A lysine stands out at this site on HypA from Chlorobium luteolum, a positive charge amid acidic and hydrophobic neighbors. Its helix lies beside an isoleucine-rich strand that runs into a glutamate-rich tail.

The target is: MHEMSIAMSIVDAVDAKARAEGAVRISLIELKIGKLAGILPEALRFCFSAAATGSLAGQAQLVIDEPDGRGRCSDCGHEFSVDFYYARCPECGSLRIVIVSGEEFLIQSIIIDEEGE

Our starting nanobody is: EVQLVESGGGLVQPGGSLRLSCAASGFTISRHYMSWVRQAPGKGLEWIGRIRRSGTTKYNPSLKSLVTISRDNSKNTLYLQMNSLRAEDTATYYCARGKLRVSFDSDDVTDYFDYWGQGTTVTVSS

Predicted complex (target, then binder):
């Protein structure tokens, strides 16, 4: 399952990072997942709860920033919103479009806890 | 419930000294990062410093020579000692409980504050 495999990779990465910092728990994970990244955030959230069981992230909140798809025409330089990978420039009709945002997939940061009450 | 209550603020003359207190309840301060932050009227928040679980302190470089953070674990109380006060030190002073934010792209470790006190006001004036 695509989202489950991604969730397990996220858990492994944040768990390793948190342990390197001496954390006892991860309370929050900040992700950036662009709308053109091919990842369904709600499916990822569901898979994450199962994948995180038994790790430092077992009760972590996911905060997901979802940048919009943006393209730029290579012929006229016009920037515009894109909903999918293929788009035509609305100004000049060109098919030469470079995607400038929306393909992001990364872990931005985690919030970790030291031992407390 | 977690509570932080600052006290010790007031009017002080330039060149004076003042010690602020932050009484904590609902948790043990020696098991957390604790910080002092201030906000001058009409200005943004300015971080003063923090004390870690180990007792190790770190200060804003611009304030390092003027402030000392300490705690009394038996009273569950955090302190901020301020010396050589000037008019620009007029502000509301807050204590805050912190967690750590770890950035994946820069490996930076920064403070993230989950609980704040109501603040105590310090006015430095002749």
């Amino acid at each position: 399952m695509h989202e489950m495999s991604i969730a397990m990779s996220i858990v492994d990465a944040v768990d390793a990072k948190a342990r390197a910092e001496g954390a006892v728990r991860i309370s929050l994970i900040e992700l950036k997942i662009g709308k053109l990244a091919g990842i369904l955030p709600e499916a990822l959230r569901f898979c994450f709860s199962a994948a995180a069981t038994g790790s430092l992230a077992g009760q972590a909140q996911l905060v997901i920033d979802e940048p919009d798809g943006r393209g730029r025409c290579s012929d006229c330089g016009h920037e515009f919103s894109v909903d999918f990978y293929y788009a035509r420039c609305p100004e000049c009709g060109s098919l030469r479009i470079v995607i400038v945002s929306g393909e992001e997939f990364l872990i931005q940061s985690i919030i970790i806890d030291e031992e407390g009450e | 419930e977690v509570q932080l209550v600052e006290s010790g603020g007031g009017l002080v003359q330039p060149g004076g000294s003042l010690r602020l207190s932050c009484a904590a309840s609902g948790f043990t301060i020696s098991r957390h990062y604790m910080s002092w932050v201030r906000q001058a009227p009409g200005k943004g928040l300015e971080w003063i410093g923090r004390i870690r679980r180990s007792g190790t302190t770190k200060y804003n470089p611009s304030l390092k020579s003027l402030v000392t953070i300490s705690r009394d674990n038996s009273k569950n109380t955090l302190y901020l000692q301020m010396n050589s006060l000037r008019a620009e030190d007029t502000a509301t002073y807050y204590c805050a409980r912190g967690k750590l934010r770890v950035s994946f792209d820069s490996d930076d470790v920064t403070d993230y504050f989950d609980y704040w006190g109501q603040g105590t006001t310090v006015t430095v004036s002749s």

Residues are numbered sequentially along each chain, not by an antibody scheme. Every structure and binding outcome here is computed rather than measured.

## Position 104

Does Phe104Met hold the target more firmly than our starting design? No, predicted binding is about the same.

In CDR3, either side chain lies between the target's helix (Ala13, Val14, Lys17) and strand (Ile107 to Ile110), with a backbone hydrogen bond to target Gln108. Flexible, nonpolar methionine seems an adequate substitute for the ring. The start remains our working design.

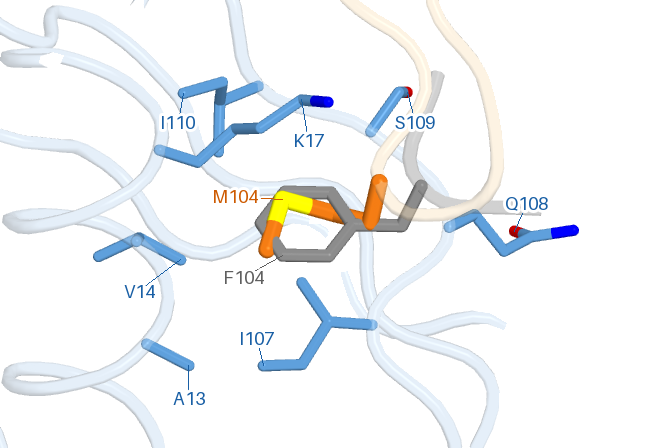
Phe104Met beside target Val14, Lys17 and Ile107, with the old side chain gray, the new orange and the target blue. Throughout, dashed lines are the polar contacts of just the one model drawn; the text follows the consensus of the predictions, so the two can differ.

## Positions 100 and 101

Leu100Tyr/Arg101Leu binds about as well as the working design: true or false? False; it is predicted to bind worse.

Binder Leu100 pairs backbones with target Ile112, while binder Arg101 forms a salt bridge with target Glu30. The variant cannot be placed reliably, so contacts cannot tell us which replacement hurts.

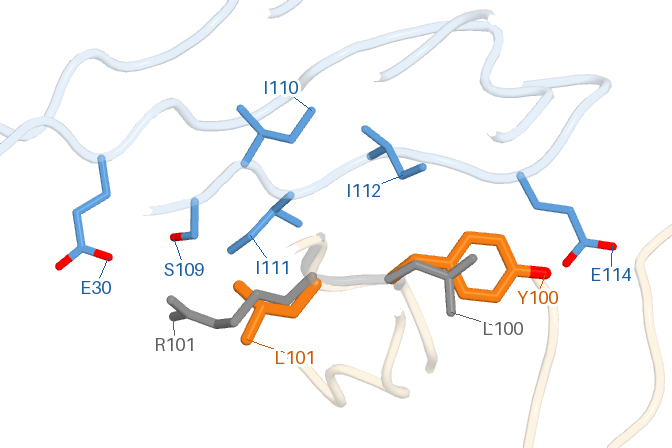
Leu100Tyr/Arg101Leu with target Glu30, Ile111 and Ile112.

## Positions 53, 102 and 109

Would you expect a better or worse binder from Arg53Thr/Val102Gln/Val109Asp? Worse, by prediction.

Originally, binder Arg53 pairs with target Glu115, and binder Val102 rests against target Lys17, Glu21 and Ile112. Binder Val109 grazes that same Glu21. Glutamine may suit the packed spot poorly, and aspartate may repel the glutamate, but without a dependable pose these remain guesses.

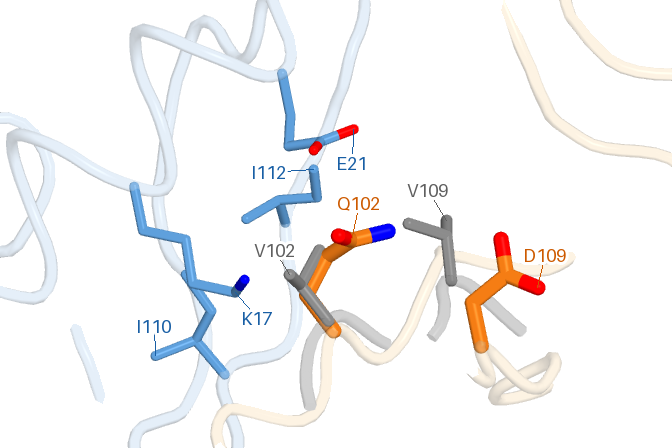
Val102Gln/Val109Asp with target Lys17, Glu21 and Ile112.

## Position 53

Does Arg53Ala make the association less stable? No, the modelled association becomes more stable.

This CDR2 residue trades its salt bridge to target Glu115 for packing against target Glu114. Meanwhile, CDR1's Thr28 and Arg31 gain hydrogen bonds to target Glu117 and Gly116, respectively. Removing the long arginine may let the tail settle against CDR1. Ala53 enters the working design.

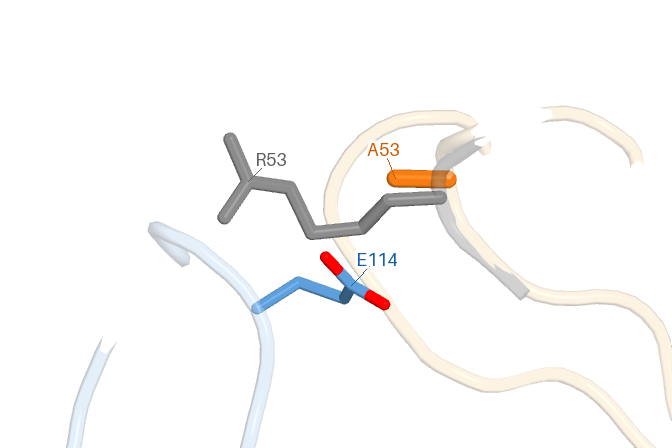
Arg53Ala beside target Glu114, with the old binder overlaid on the new pose.

## Position 104 again

With Ala53 in place, would skipping Phe104Met mean missing a better binder? No, computed binding is about the same.

Methionine keeps the backbone bond to target Gln108 and most of the ring's packing, though not against target Ile110. Aromaticity again seems dispensable. We keep phenylalanine.

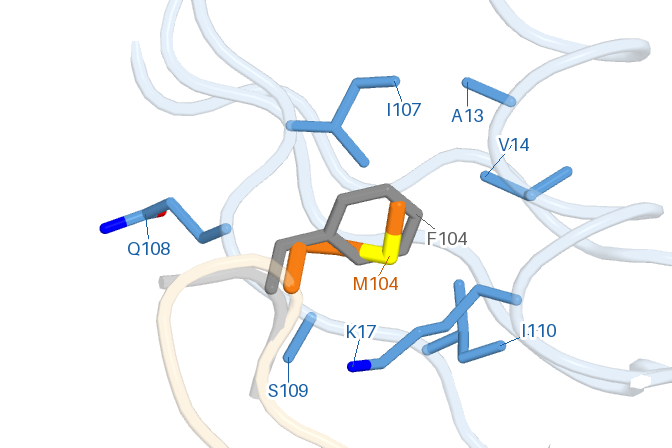
Phe104Met among target Ala13, Val14, Gln108 and Ile110.

## Positions 32, 101 and 104

Do you think His32Lys/Arg101His/Phe104Lys tightens the hold? No, predicted binding is far weaker.

Binder Lys104 keeps its backbone bond but loses the target's helix, plausibly because a charge is costly to bury there. Binder His101 lacks the salt bridge to target Glu30. Binder Lys32 gives up a hydrogen bond to target Glu117 and sits near the target's like-charged Arg25. Any of these could contribute.

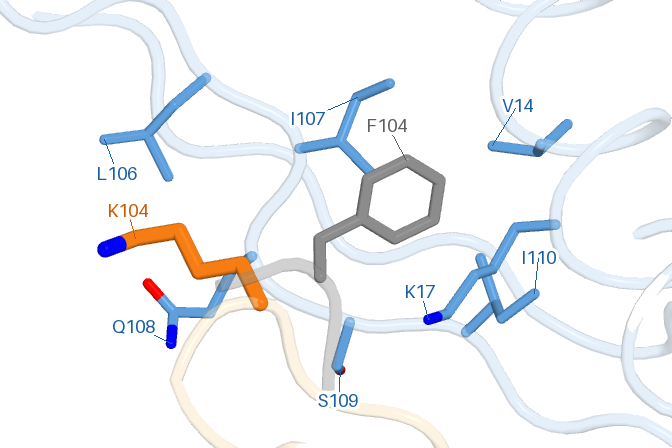
Phe104Lys with target Val14, Lys17, Leu106 and Gln108.

## Positions 33 and 99

Is it true that Tyr33Trp/Lys99Ser binds about as well as the working design? No, it is expected to bind worse.

Binder Lys99 lies against target Ile111 and forms a salt bridge with target Asp113; short, neutral serine scarcely reaches either. Tryptophan adds contact with target Ile112, but CDR1 loses bonds to the tail. This pair alone cannot apportion the loss.

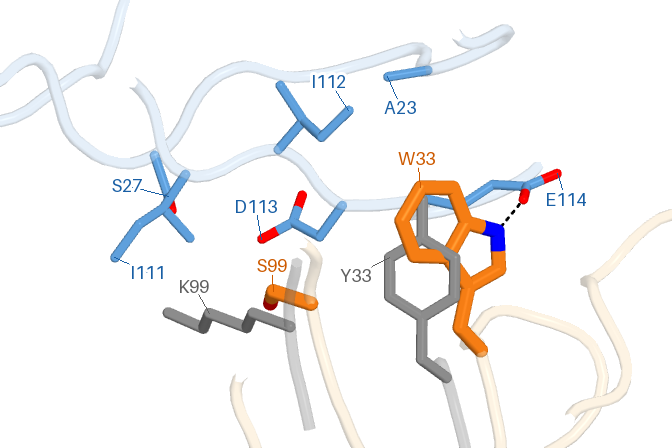
Tyr33Trp/Lys99Ser beside target Ile111 through Glu114.

## Positions 100 and 106

How would you judge Leu100Trp/Ser106Tyr, better or worse? The prediction is a worse binder.

Binder Trp100 retains the backbone bond to target Ile112 and spreads onto target Asp113 and Glu114, while CDR1 loses hydrogen bonds to the tail. The large ring may be displacing that tail. Binder position 106 makes no lasting contact either way, though we cannot exclude an effect.

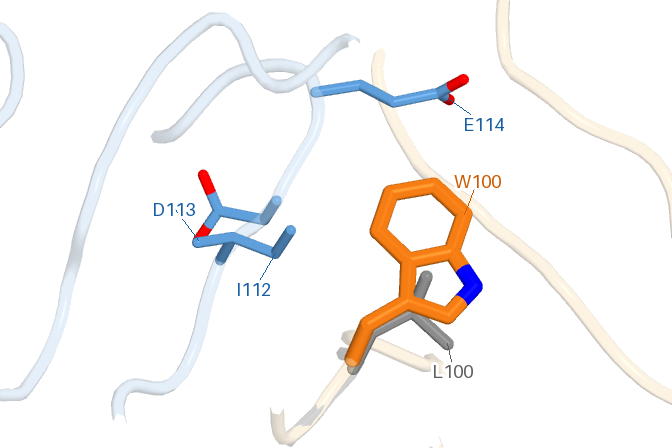
Leu100Trp beside target Ile112, Asp113 and Glu114.

## Position 105

Does Asp105Asn destabilize the complex? No, predicted stability is about the same.

Neither the acid nor the amide at this CDR3 position engages the target steadily, which may be why removing the charge matters little. Aspartate stays.

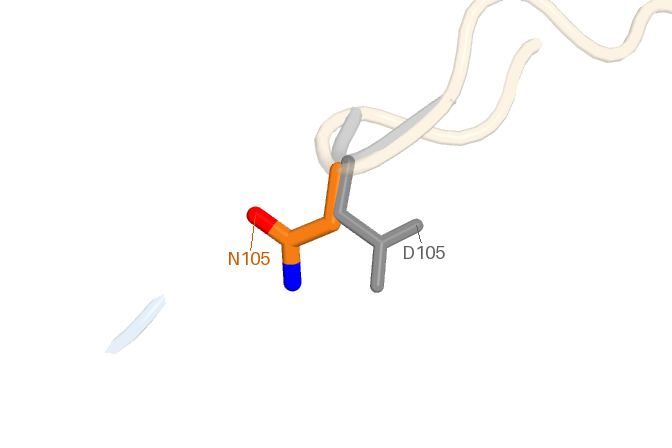
Asp105Asn, with no target residue near enough to draw.

## Position 53 again

If we pass over Ala53His, do we miss a better binder? No, its modelled binding is comparable.

Histidine adds hydrogen bonds to target Glu114, but binder Arg31 loses packing and backbone pairing with target Gly116. The gain and loss may cancel, and we retain alanine.

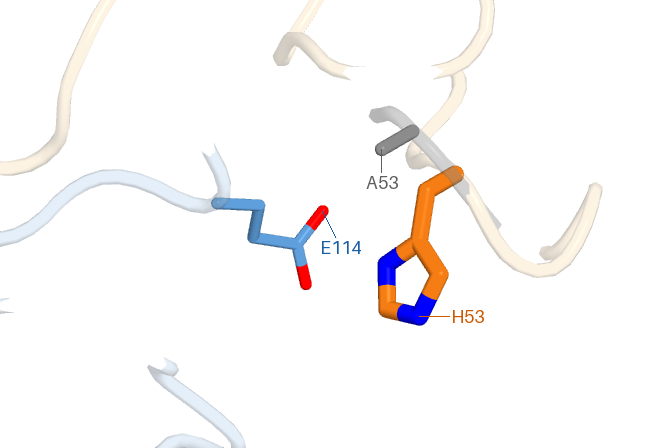
Ala53His beside target Glu114.

## Positions 31 and 101

I wonder, does Arg31Ser/Arg101Phe grip more firmly? No, the computed grip is weaker.

Binder Arg31 pairs with target Glu115 and bonds to target Gly116, whereas serine only brushes the tail. Binder Phe101 still touches target Ser109 but loses target Glu30 and Ile111. Removing both positive charges plausibly suits this acidic surface poorly, though their effects are not separated.

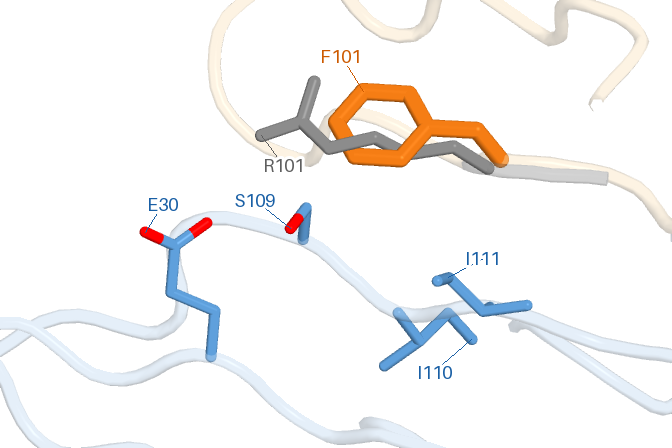
Arg101Phe with target Glu30, Ser109 and Ile111.

## Position 33

True or false: Tyr33Trp alone leaves binding about equal? False; predicted binding is worse.

Tryptophan keeps tyrosine's packing against target Asp113 and Glu114, hydrogen-bonds to the latter and reaches target Ile112. Yet binder Arg31 loses a bond to target Gly116. Extra bulk may disturb the tail's fit despite the added contacts.

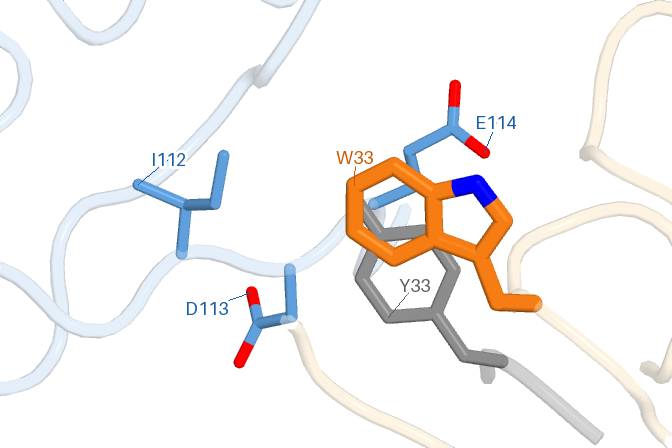
Tyr33Trp beside target Ile112, Asp113 and Glu114.

## Position 28

Does Thr28Asn give us a better or a worse binder? Neither; the prediction stays comparable.

This CDR1 position keeps its backbone hydrogen bond to target Glu117, so the side chain may matter little. Binder Arg31 loses its hold on target Gly116 without evident cost. Threonine stays.

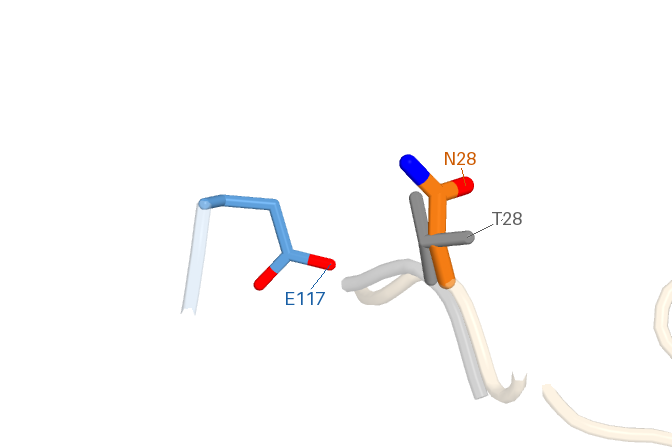
Thr28Asn beside target Glu117.

## Position 27

Is the association less stable with Phe27Asn? No, modelled stability hardly changes.

The binder's ring lies against target Glu117, which asparagine only skims, but binder Thr28 gains a hydrogen bond to that glutamate. Packing against the tail's tip appears expendable. The working design is unchanged.

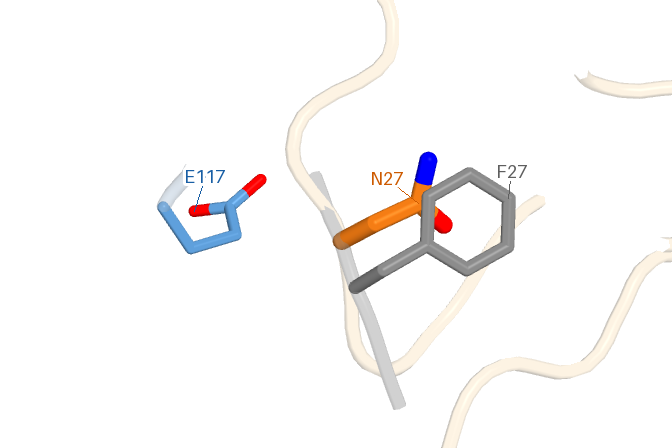
Phe27Asn beside target Glu117.

## Positions 32 and 53

Would dropping His32Phe/Ala53Tyr cost us a better binder? No, predicted binding declines.

Phenylalanine cannot reproduce binder His32's hydrogen bond to target Glu117. Binder Tyr53 spreads across target Glu114 to Gly116, while CDR1 loses backbone bonds to the tail. Crowding, the missing polar group, or both could be responsible.

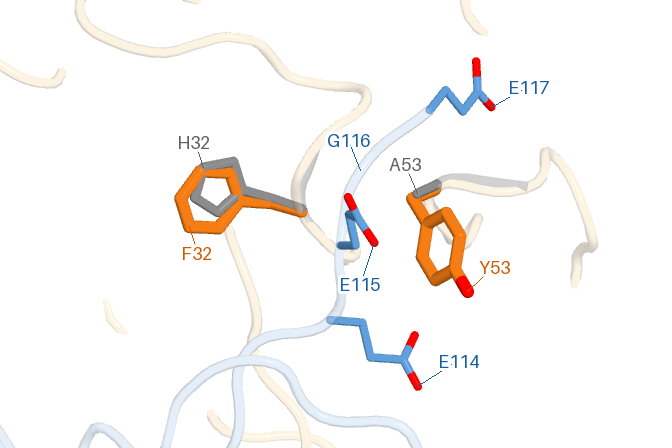
His32Phe/Ala53Tyr with target Glu114 through Glu117, the old binder overlaid on the new pose.

## Positions 27 and 101

What is your guess: does Phe27Arg/Arg101Leu hold the target more firmly? No, about as firmly in the prediction.

Binder Arg27 loses the ring's contact with target Glu117. Binder Leu101 gives up the salt bridge to target Glu30 but still covers target Ser109 and Ile111. Histidine and phenylalanine both lose that isoleucine, hinting that packing here matters more than charge. Neither replacement is kept.

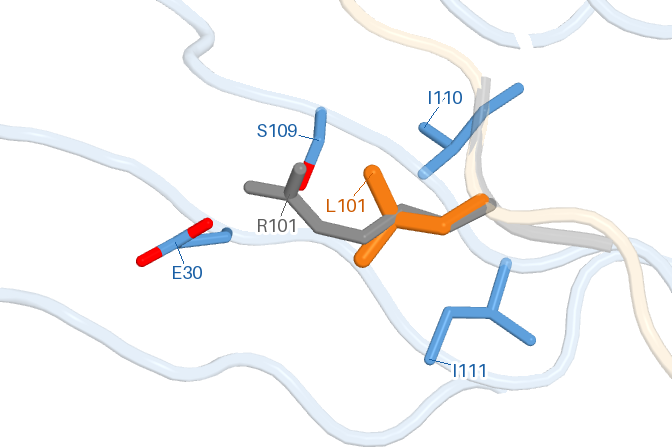
Arg101Leu with target Glu30, Ser109 and Ile111.

## Positions 104, 105 and 114

Suppose I say Phe104Met/Asp105Asn/Asp114Glu merely matches the working design: true or false? False; it is predicted to bind better.

Binder Met104 preserves the contacts between helix and strand, and binder Asn105 now hydrogen-bonds to the backbone of target Ile107. The binder's own residue 114 has no stable target contact before or after. The first two replacements are each neutral alone, so the gain may reflect cooperation or an indirect effect of the third. All three are carried forward.

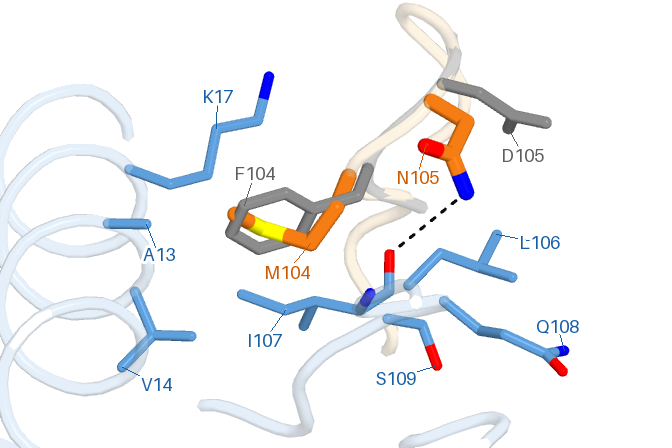
Phe104Met/Asp105Asn with target Val14, Lys17, Ile107 and Gln108.

## Positions 33 and 113

Would you call Tyr33Val/Phe113Ile a better or a worse binder? Better, as computed.

Binder Val33 gives up most of tyrosine's contact with target Asp113 and Glu114. Binder Arg52 now rests against that glutamate, and binder Lys99 gains a hydrogen bond to target Ser27. A smaller residue may make room for these neighbors. Binder position 113 has no persistent target contact either way but could reshape CDR3, so neither replacement earns sole credit. We keep both.

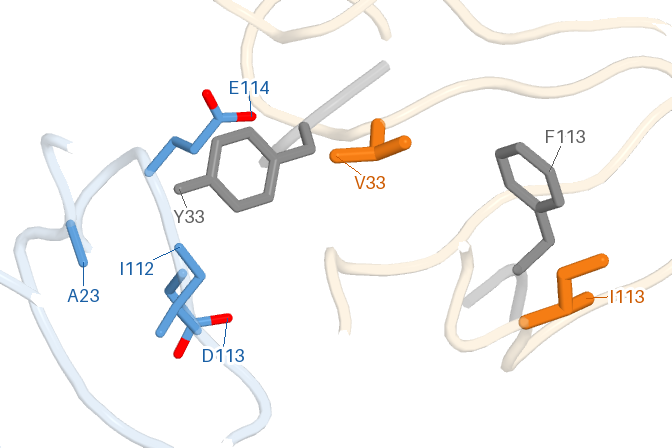
Tyr33Val/Phe113Ile with target Ile112, Asp113 and Glu114.

## What this target wants

The best design carries Tyr33Val/Arg53Ala/Phe104Met/Asp105Asn/Phe113Ile/Asp114Glu and is predicted to bind far better than the start, with a confidently modelled interface.

Its sequence is: EVQLVESGGGLVQPGGSLRLSCAASGFTISRHVMSWVRQAPGKGLEWIGRIRASGTTKYNPSLKSLVTISRDNSKNTLYLQMNSLRAEDTATYYCARGKLRVSMNSDDVTDYIEYWGQGTTVTVSS

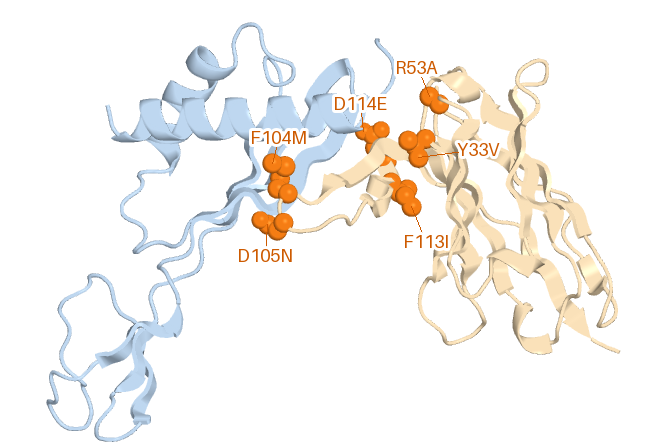
The final complex, with the target pale blue, the binder pale orange and side chains differing from the start as orange spheres.

The predictions favor a CDR3 that pairs with the target's strand, joining the backbones of binder positions 100, 102 and 104 to target Ile112, Ile110 and Gln108. Nonpolar side chains suit these positions: leucine at 100, valine at 102, and methionine or phenylalanine at 104. Beside methionine, an asparagine at binder position 105 can add a hydrogen bond.

Around this core, the favored design answers acid with base: binder Lys99 meets target Asp113, binder Arg52 meets target Glu114, and binder Arg101 meets target Glu30, although leucine at 101 is tolerated in one combination. Near the tail, the predictions prefer alanine or histidine to arginine at binder position 53, and favor the binder's Val33 together with Ile113.

They argue against tryptophan at binder position 33. Less certainly, because these replacements come in groups, they also disfavor a binder with lysine at 104, large rings at 100, glutamine at 102, or serine in place of Lys99 or Arg31.